Scientist: The target is a DUF1828 domain-containing protein from Vagococcus: MTYAELLLLSDHYDDEKEFLGDGYFRLRQKDGQHYELAYLKADACGTTSVNPQITVEVIDKKVRAVSLLDLFSTPVRNISESEATETLLEQELVALVLKFKAAKDL

The starting nanobody, numbered sequentially, is: QVQLVESGGGLVRTGGSLRLSCAASGSTSKNLIFKWYRQAPGLQREWIATINSRGRTNYASSVEGRFTGSRENEETVYLYLNNLEPEDTAVYYCEVFPIGLEEFYWGQGTQVTVSS

Predicted complex (target, then binder):
């Protein structure tokens, strides 16, 4: 994703999750370089679980996926960036971004 | 070309308050995202607040609860600095991102000095 695309999404979503269709969407800026994009579903405990949450790092206005957490899947996924996971994280980020865009016709 | 003017800095005693402003002009987009940063001497520039085009705010943990951002209109935002401490001494900058453009603009900064 591009930084401009990230900022567009940040204008349409915020740090309070929003129910859209079949699940919840959340986007928050954690610090000057990190954002979290999350899709969440209701779990068996009456709360919500991320499915997934992807953390991106922004350096020089370039966006890179650095971690993925999925607490709804079986087994759960907790993926950090590495040479082995870089392609997977970017593929998952593309899919999550498309989900965010589709939910608000962006 | 977008131009940014920060203002409202000054000298204030510990525990004091200031209101900073950032005014953008010359943008063809009315959907502007503003970010506030600060830089103390010898330190890296630190993100402190984001104010999106709808007035929604996010804050760095270092300032949450003390600083409040607000949007006056499409082209002007404020940052209210409360309960200031000497460690808040820095040059405060705003950055603007016009949504739909691939360009980012910075102001020249406004100095905030907090005396003990």
């Amino acid at each position: 994703m591009t930084y401009a695309e990230l900022l567009l999404l940040s204008d349409h979503y915020d740090d309070e999750k929003e129910f859209l269709g079949d699940g919840y969407f959340r986007l928050r800026q954690k610090d000057g370089q990190h954002y979290e994009l999350a899709y969440l579903k209701a779990d068996a405990c009456g709360t919500t679980s991320v499915n997934p949450q992807i953390t991106v790092e922004v350096i020089d206005k370039k966006v890179r996926a650095v971690s993925l957490l999925d607490l709804f899947s079986t087994p759960v996924r907790n993926i950090s960036e590495s040479e082995a996971t870089e392609t997977l994280l970017e593929q998952e980020l593309v899919a999550l971004v498309l989900k965010f865009k589709a939910a608000k016709d962006l | 070309q977008v131009q940014l003017v920060e203002s409202g800095g000054g000298l204030v005693r510990t525990g004091g308050s200031l209101r900073l402003s950032c005014a953008a002009s010359g943008s063809t987009s009315k959907n502007l995202i503003f970010k506030w940063y600060r830089q103390a001497p010898g330190l890296q520039r630190e993100w402190i607040a984001t104010i999106n085009s709808r007035g929604r705010t996010n804050y760095a943990s270092s300032v949450e609860g003390r600083f409040t951002g607000s949007r006056e209109n499409e082209e002007t935002v404020y940052l209210y600095l409360n309960n200031l401490e000497p460690e808040d001494t820095a040059v405060y900058y705003c950055e603007v991102f016009p949504i739909g453009l691939e360009e980012f603009y910075w102001g020249q900064g406004t100095q905030v000095t907090v005396s003990s």

Colleague: All structures and outcomes here are computed predictions, so experiments might show something different.

Scientist: What does I33R+S53N+F97V+F104D do?

Colleague: It ranks far worse, and no reliable pose emerges. Originally, binder Ile33, Phe97 and Phe104 all rest against Leu7 on a target helix. Charges probably suit that hydrophobic patch poorly, though no single substitution can be blamed.

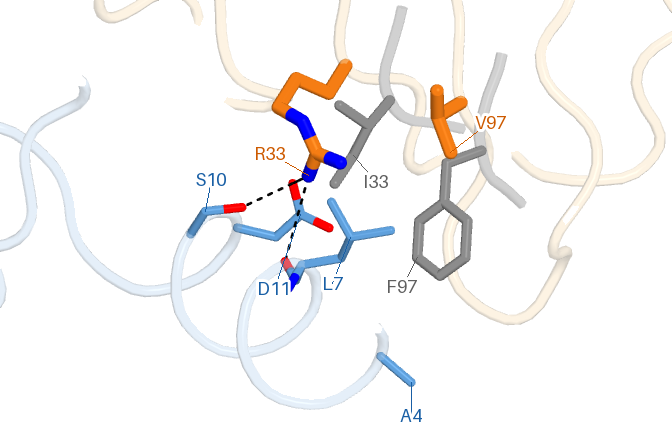
I33R+F97V near target Ala4, Leu7, Ser10 and Asp11, with old side chains gray, new ones orange and target residues blue. The close-ups each come from a single predicted structure, whose polar contacts are dashed; the discussion ignores those that don't recur across predictions.

Scientist: And N52S+S53T+R54K+L101T?

Colleague: That is predicted to bind better and becomes the parent. In CDR2, Thr53 keeps serine's hydrogen bonds to target Asp11 and adds packing, plausibly through its extra methyl. Binder Ser52 and Lys54 shed faint contacts, while Thr101 grazes target Ala4. The gain belongs to the set.

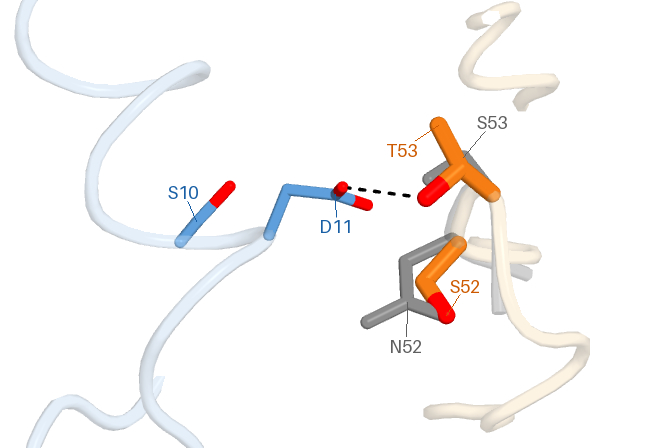
S53T+N52S beside target Ser10 and Asp11.

Scientist: What about E102D+F104Y in CDR3?

Colleague: It ranks worse. Binder Asp102 brushes target Ala4 as glutamate does, but Tyr104 keeps only target Lys61, losing Tyr3 and Leu7. The added hydroxyl may fit that nonpolar surface badly.

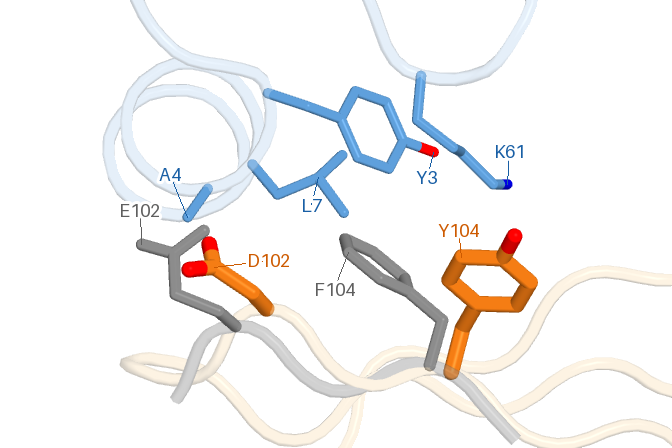
F104Y+E102D with target Tyr3, Ala4, Leu7 and Lys61.

Scientist: How does T50S+T53V+R56N+T101S fare?

Colleague: It is a far poorer predicted binder, with no dependable placement. In the parent, Thr50 hydrogen-bonds to target Gln29, Thr53 to target Asp11, and Arg56 forms a salt bridge with target Asp14. Valine lacks the hydroxyl and asparagine the charge, which could undermine CDR2's hold.

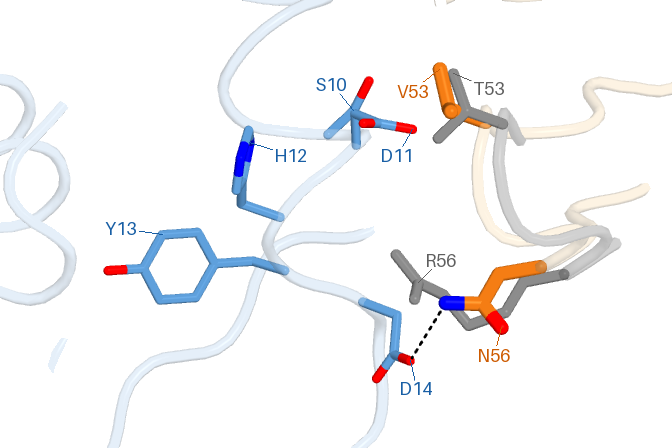
R56N+T53V along target Ser10 to Asp14.

Scientist: And I33M+F104L?

Colleague: This pair is predicted to bind worse. Met33 in CDR1 adds target Ser10, but the smaller Leu104 in CDR3 loses target Leu7. Binder Glu95 also loses its salt bridge to target Lys61. New contacts elsewhere, with target Gln29 and Leu8, apparently don't compensate.

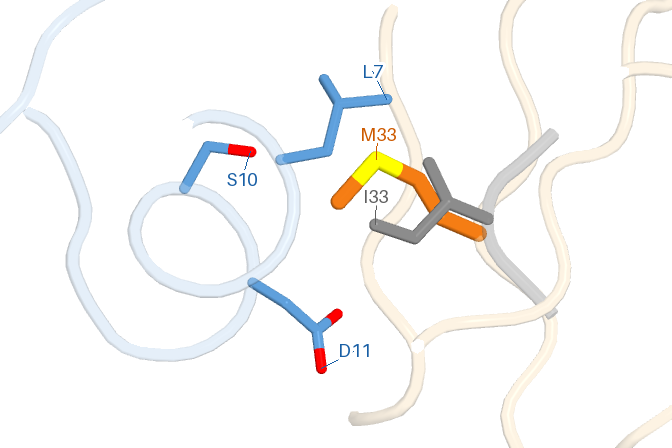
I33M beside target Leu7, Ser10 and Asp11.

Scientist: What comes of R56K+I99V?

Colleague: It ranks about the same, so the parent stays. Binder Lys56 gives up a hydrogen bond to the target's Asp11 backbone but pairs with both Asp14 and Asp15. Binder Val99 trades target Asp11 for Leu8. Positive charge may be the main requirement at 56.

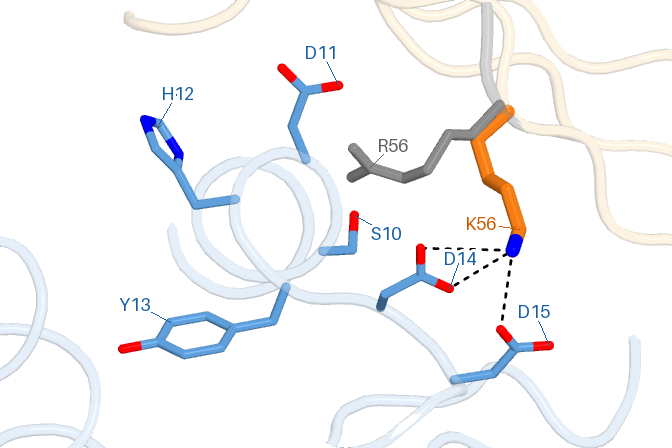
R56K along target Ser10 to Asp15.

Scientist: And a round with N58S+P98V?

Colleague: It ranks better and is carried forward. Ser58 in CDR2 drops a faint contact with target Asp15, and binder Glu102 settles against target Ala4. Neither proline nor valine at binder position 98 engages the target steadily, so any contribution there may come through CDR3's shape.

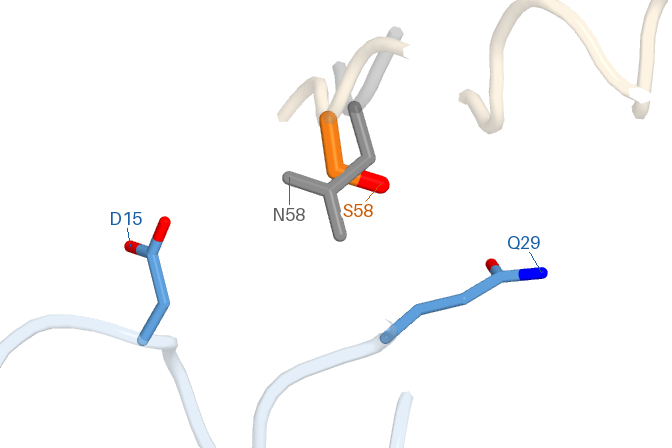
N58S near target Asp15 and Gln29.

Scientist: What does T53R+R56N give?

Colleague: A far poorer predicted binder. Its Arg53 swaps threonine's side-chain hydrogen bond for a salt bridge with target Asp11. Its Asn56 hydrogen-bonds to target Asp14 but loses the salt bridge and packing there, along with the bond to Asp11's backbone. A charge at 53 seemingly cannot stand in for one at 56.

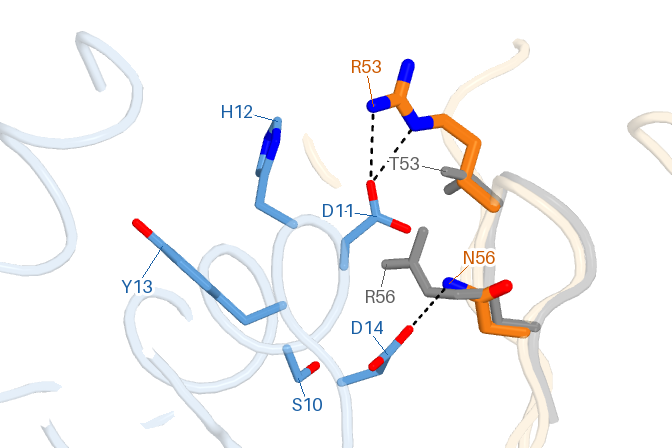
R56N+T53R along target Ser10 to Asp14.

Scientist: And S52N+T53S?

Colleague: Predicted binding is essentially unchanged, and the parent is kept. Binder Ser53 loses packing against target Asp11 but retains the hydrogen bonds, and Asn52 makes only glancing contact. Binder Lys54 gains a salt bridge and a backbone bond to that aspartate, perhaps offsetting the loss.

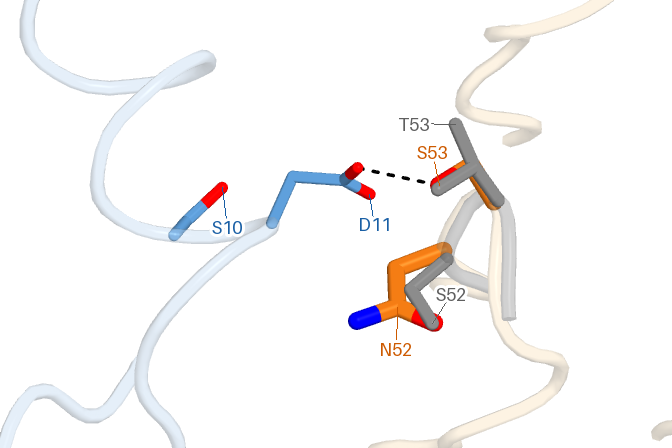
T53S+S52N beside target Ser10 and Asp11.

Scientist: How about T53S+K54R?

Colleague: It ranks level with the parent, which stays. Binder Ser53 again keeps its hydrogen bonds to target Asp11, which binder Arg54 merely grazes. This suggests threonine's methyl matters little.

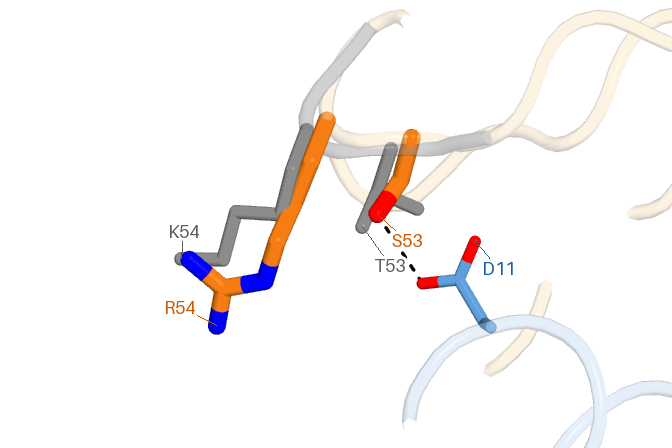
T53S+K54R beside target Asp11.

Scientist: What happens with I33H+R56S+E102Q+F104Y?

Colleague: It is predicted to bind far worse, and its pose is too uncertain to read. Both substituted binder residues that meet target Leu7 become more polar, and the charge facing target Asp14 disappears. Either could contribute.

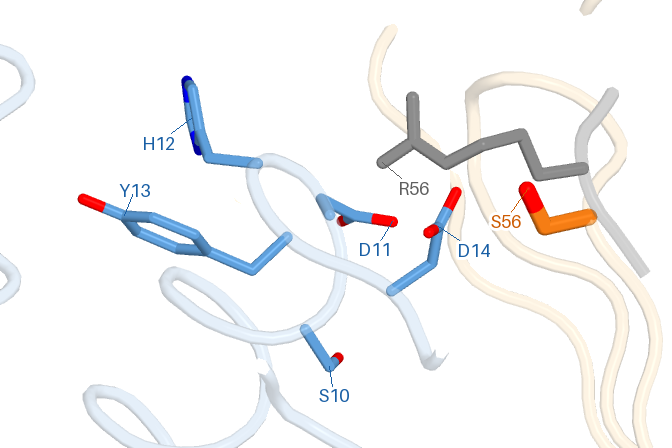
R56S along target Ser10 to Asp14.

Scientist: And I33A+T50V+R56E+I99L?

Colleague: That ranks far worse, again without a trustworthy pose. Binder Glu56 would probably repel target Asp14, binder Val50 has no hydroxyl for target Gln29, and binder Ala33 offers target Leu7 less surface.

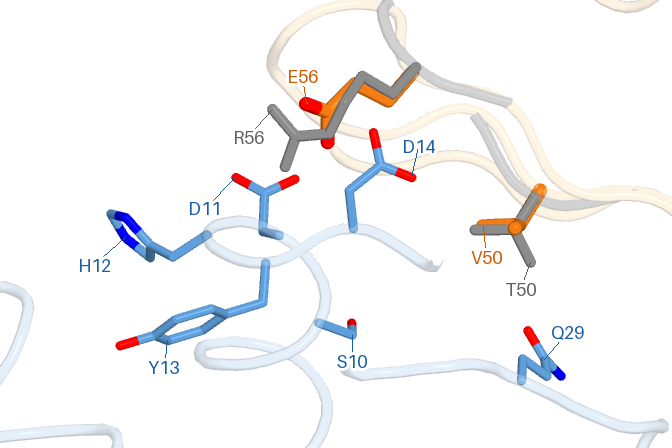
R56E+T50V laid onto the parent's pose, with target Ser10 to Asp14 and Gln29.

Scientist: How does I33Y+E102I do?

Colleague: It is a far poorer predicted binder. Its Tyr33 keeps isoleucine's contacts and adds a hydrogen bond to target Ser10, while its Ile102 still meets target Ala4. However, binder Phe104 loses target Leu7. The bulky tyrosine may disturb that cluster, though the contacts hardly explain so large a drop.

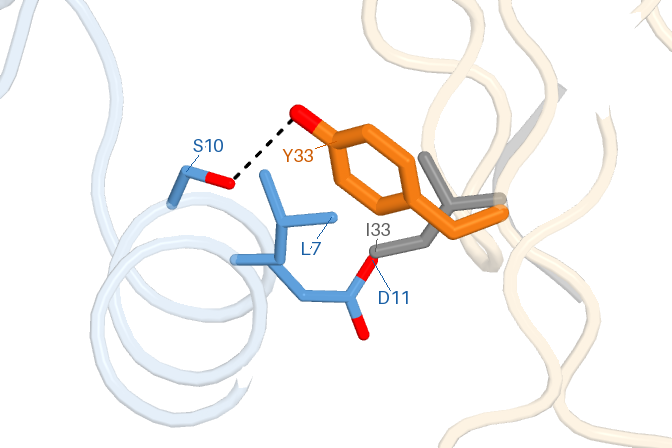
I33Y beside target Leu7, Ser10 and Asp11.

Scientist: And I33F+K35R+S52F+F97L?

Colleague: It ranks far worse and cannot be placed with confidence. The parent's Lys35, in CDR1, hydrogen-bonds to target Tyr3 and Tyr35, a geometry arginine may not reproduce. The new rings could also crowd the target helix, while binder position 97 loses the ring that covers target Ala4 and Leu7.

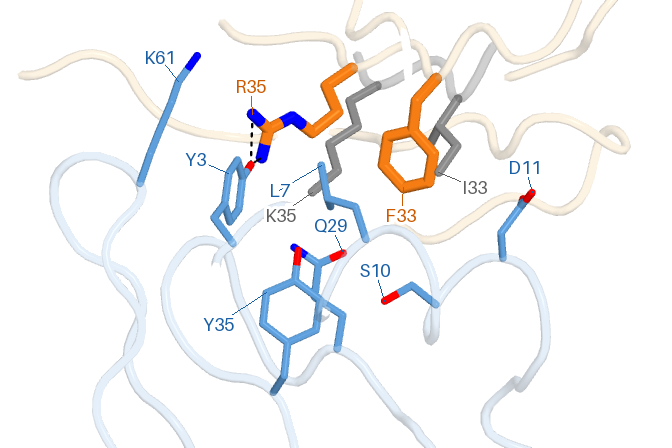
K35R+I33F with target residues including Tyr3, Leu7, Asp11 and Tyr35.

Scientist: What about F34M+S52N?

Colleague: The ranking hardly moves, so neither substitution is adopted. Position 34 in CDR1 makes no lasting target contact either way. Binder Asn52 skims target Ser10 and Asp11, and binder Lys54 again bridges to that aspartate, without evident benefit.

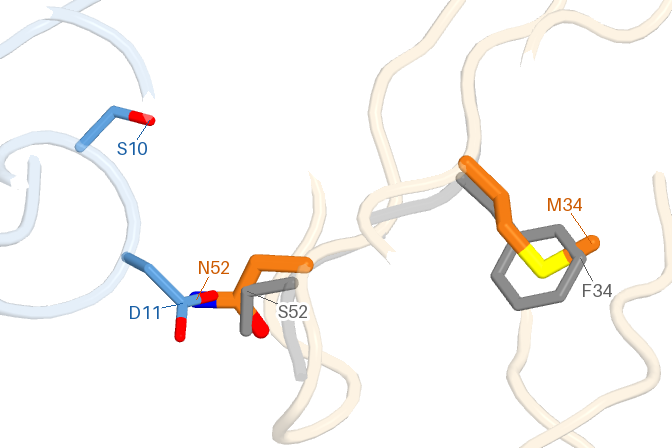
S52N+F34M with target Ser10 and Asp11.

Scientist: And S52T+R56Q+S58F+F104L?

Colleague: It is predicted to bind worse. Binder Thr52 gains a hydrogen bond to target Asp11, and binder Phe58 spreads over target Ser10, Asp14, Leu27 and Gln29. But the binder's Gln56 loses the salt bridge, its Leu104 loses target Tyr3 and Leu7, and its Glu64 approaches the like-charged target Asp15. The added contacts seem worth less than those surrendered.

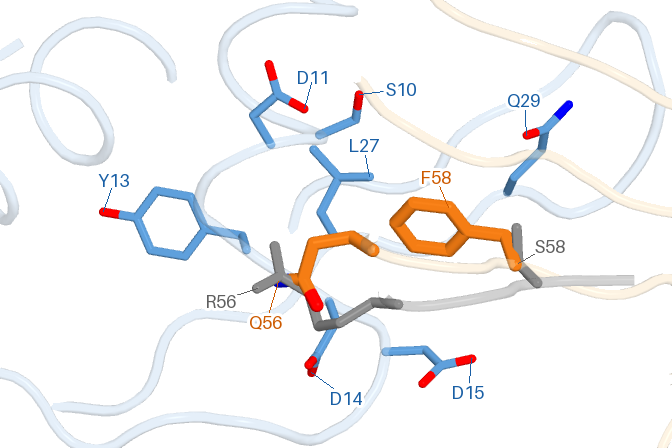
R56Q+S58F with target residues including Asp11, Asp14, Leu27 and Gln29.

Scientist: What does F34M+T57V do?

Colleague: It ranks better and becomes the parent. Neither binder position touches the target steadily before or after, so contacts don't explain it. An effect on loop conformation is possible.

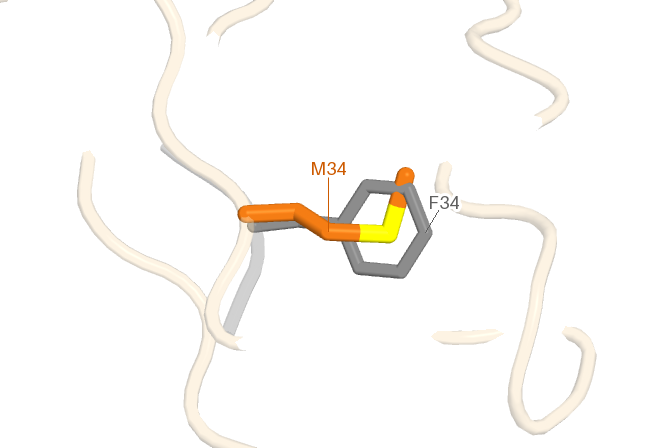
F34M, with no target residue close enough to draw.

Scientist: Which design is best overall?

Colleague: That one, which carries F34M+N52S+S53T+R54K+T57V+N58S+P98V+L101T. It is predicted to bind far better than the start, with moderate confidence in the interface: QVQLVESGGGLVRTGGSLRLSCAASGSTSKNLIMKWYRQAPGLQREWIATISTKGRVSYASSVEGRFTGSRENEETVYLYLNNLEPEDTAVYYCEVFVIGTEEFYWGQGTQVTVSS

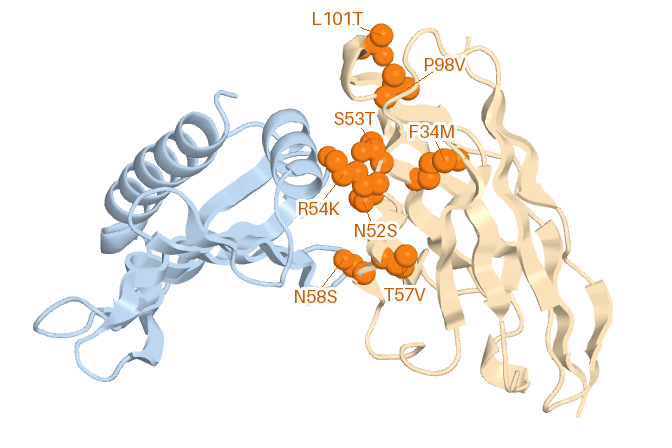
The final complex, with the target pale blue, the binder pale orange and side chains that differ from the start as orange spheres.

Scientist: So what does this target want from a binder?

Colleague: The predictions favor hydrophobic cover for target Tyr3, Ala4 and Leu7, supplied by binder Ile33, Phe97 and Phe104. For the acidic stretch, they favor a small hydroxyl side chain at binder position 53, facing target Asp11, and arginine or lysine at 56, facing target Asp14. The best design also keeps Lys35 bonded to target Tyr3 and Tyr35, Thr50 bonded to target Gln29, and framework Trp47 against target Gln29, Asp31 and Gly32.

They argue against replacing binder Ile33 or Phe104, or removing the positive charge at 56. Every such variant ranks worse, although each carries other substitutions too. The predicted gains come from modest changes around these anchors, while added bulk or extra contacts alone are a poor guide.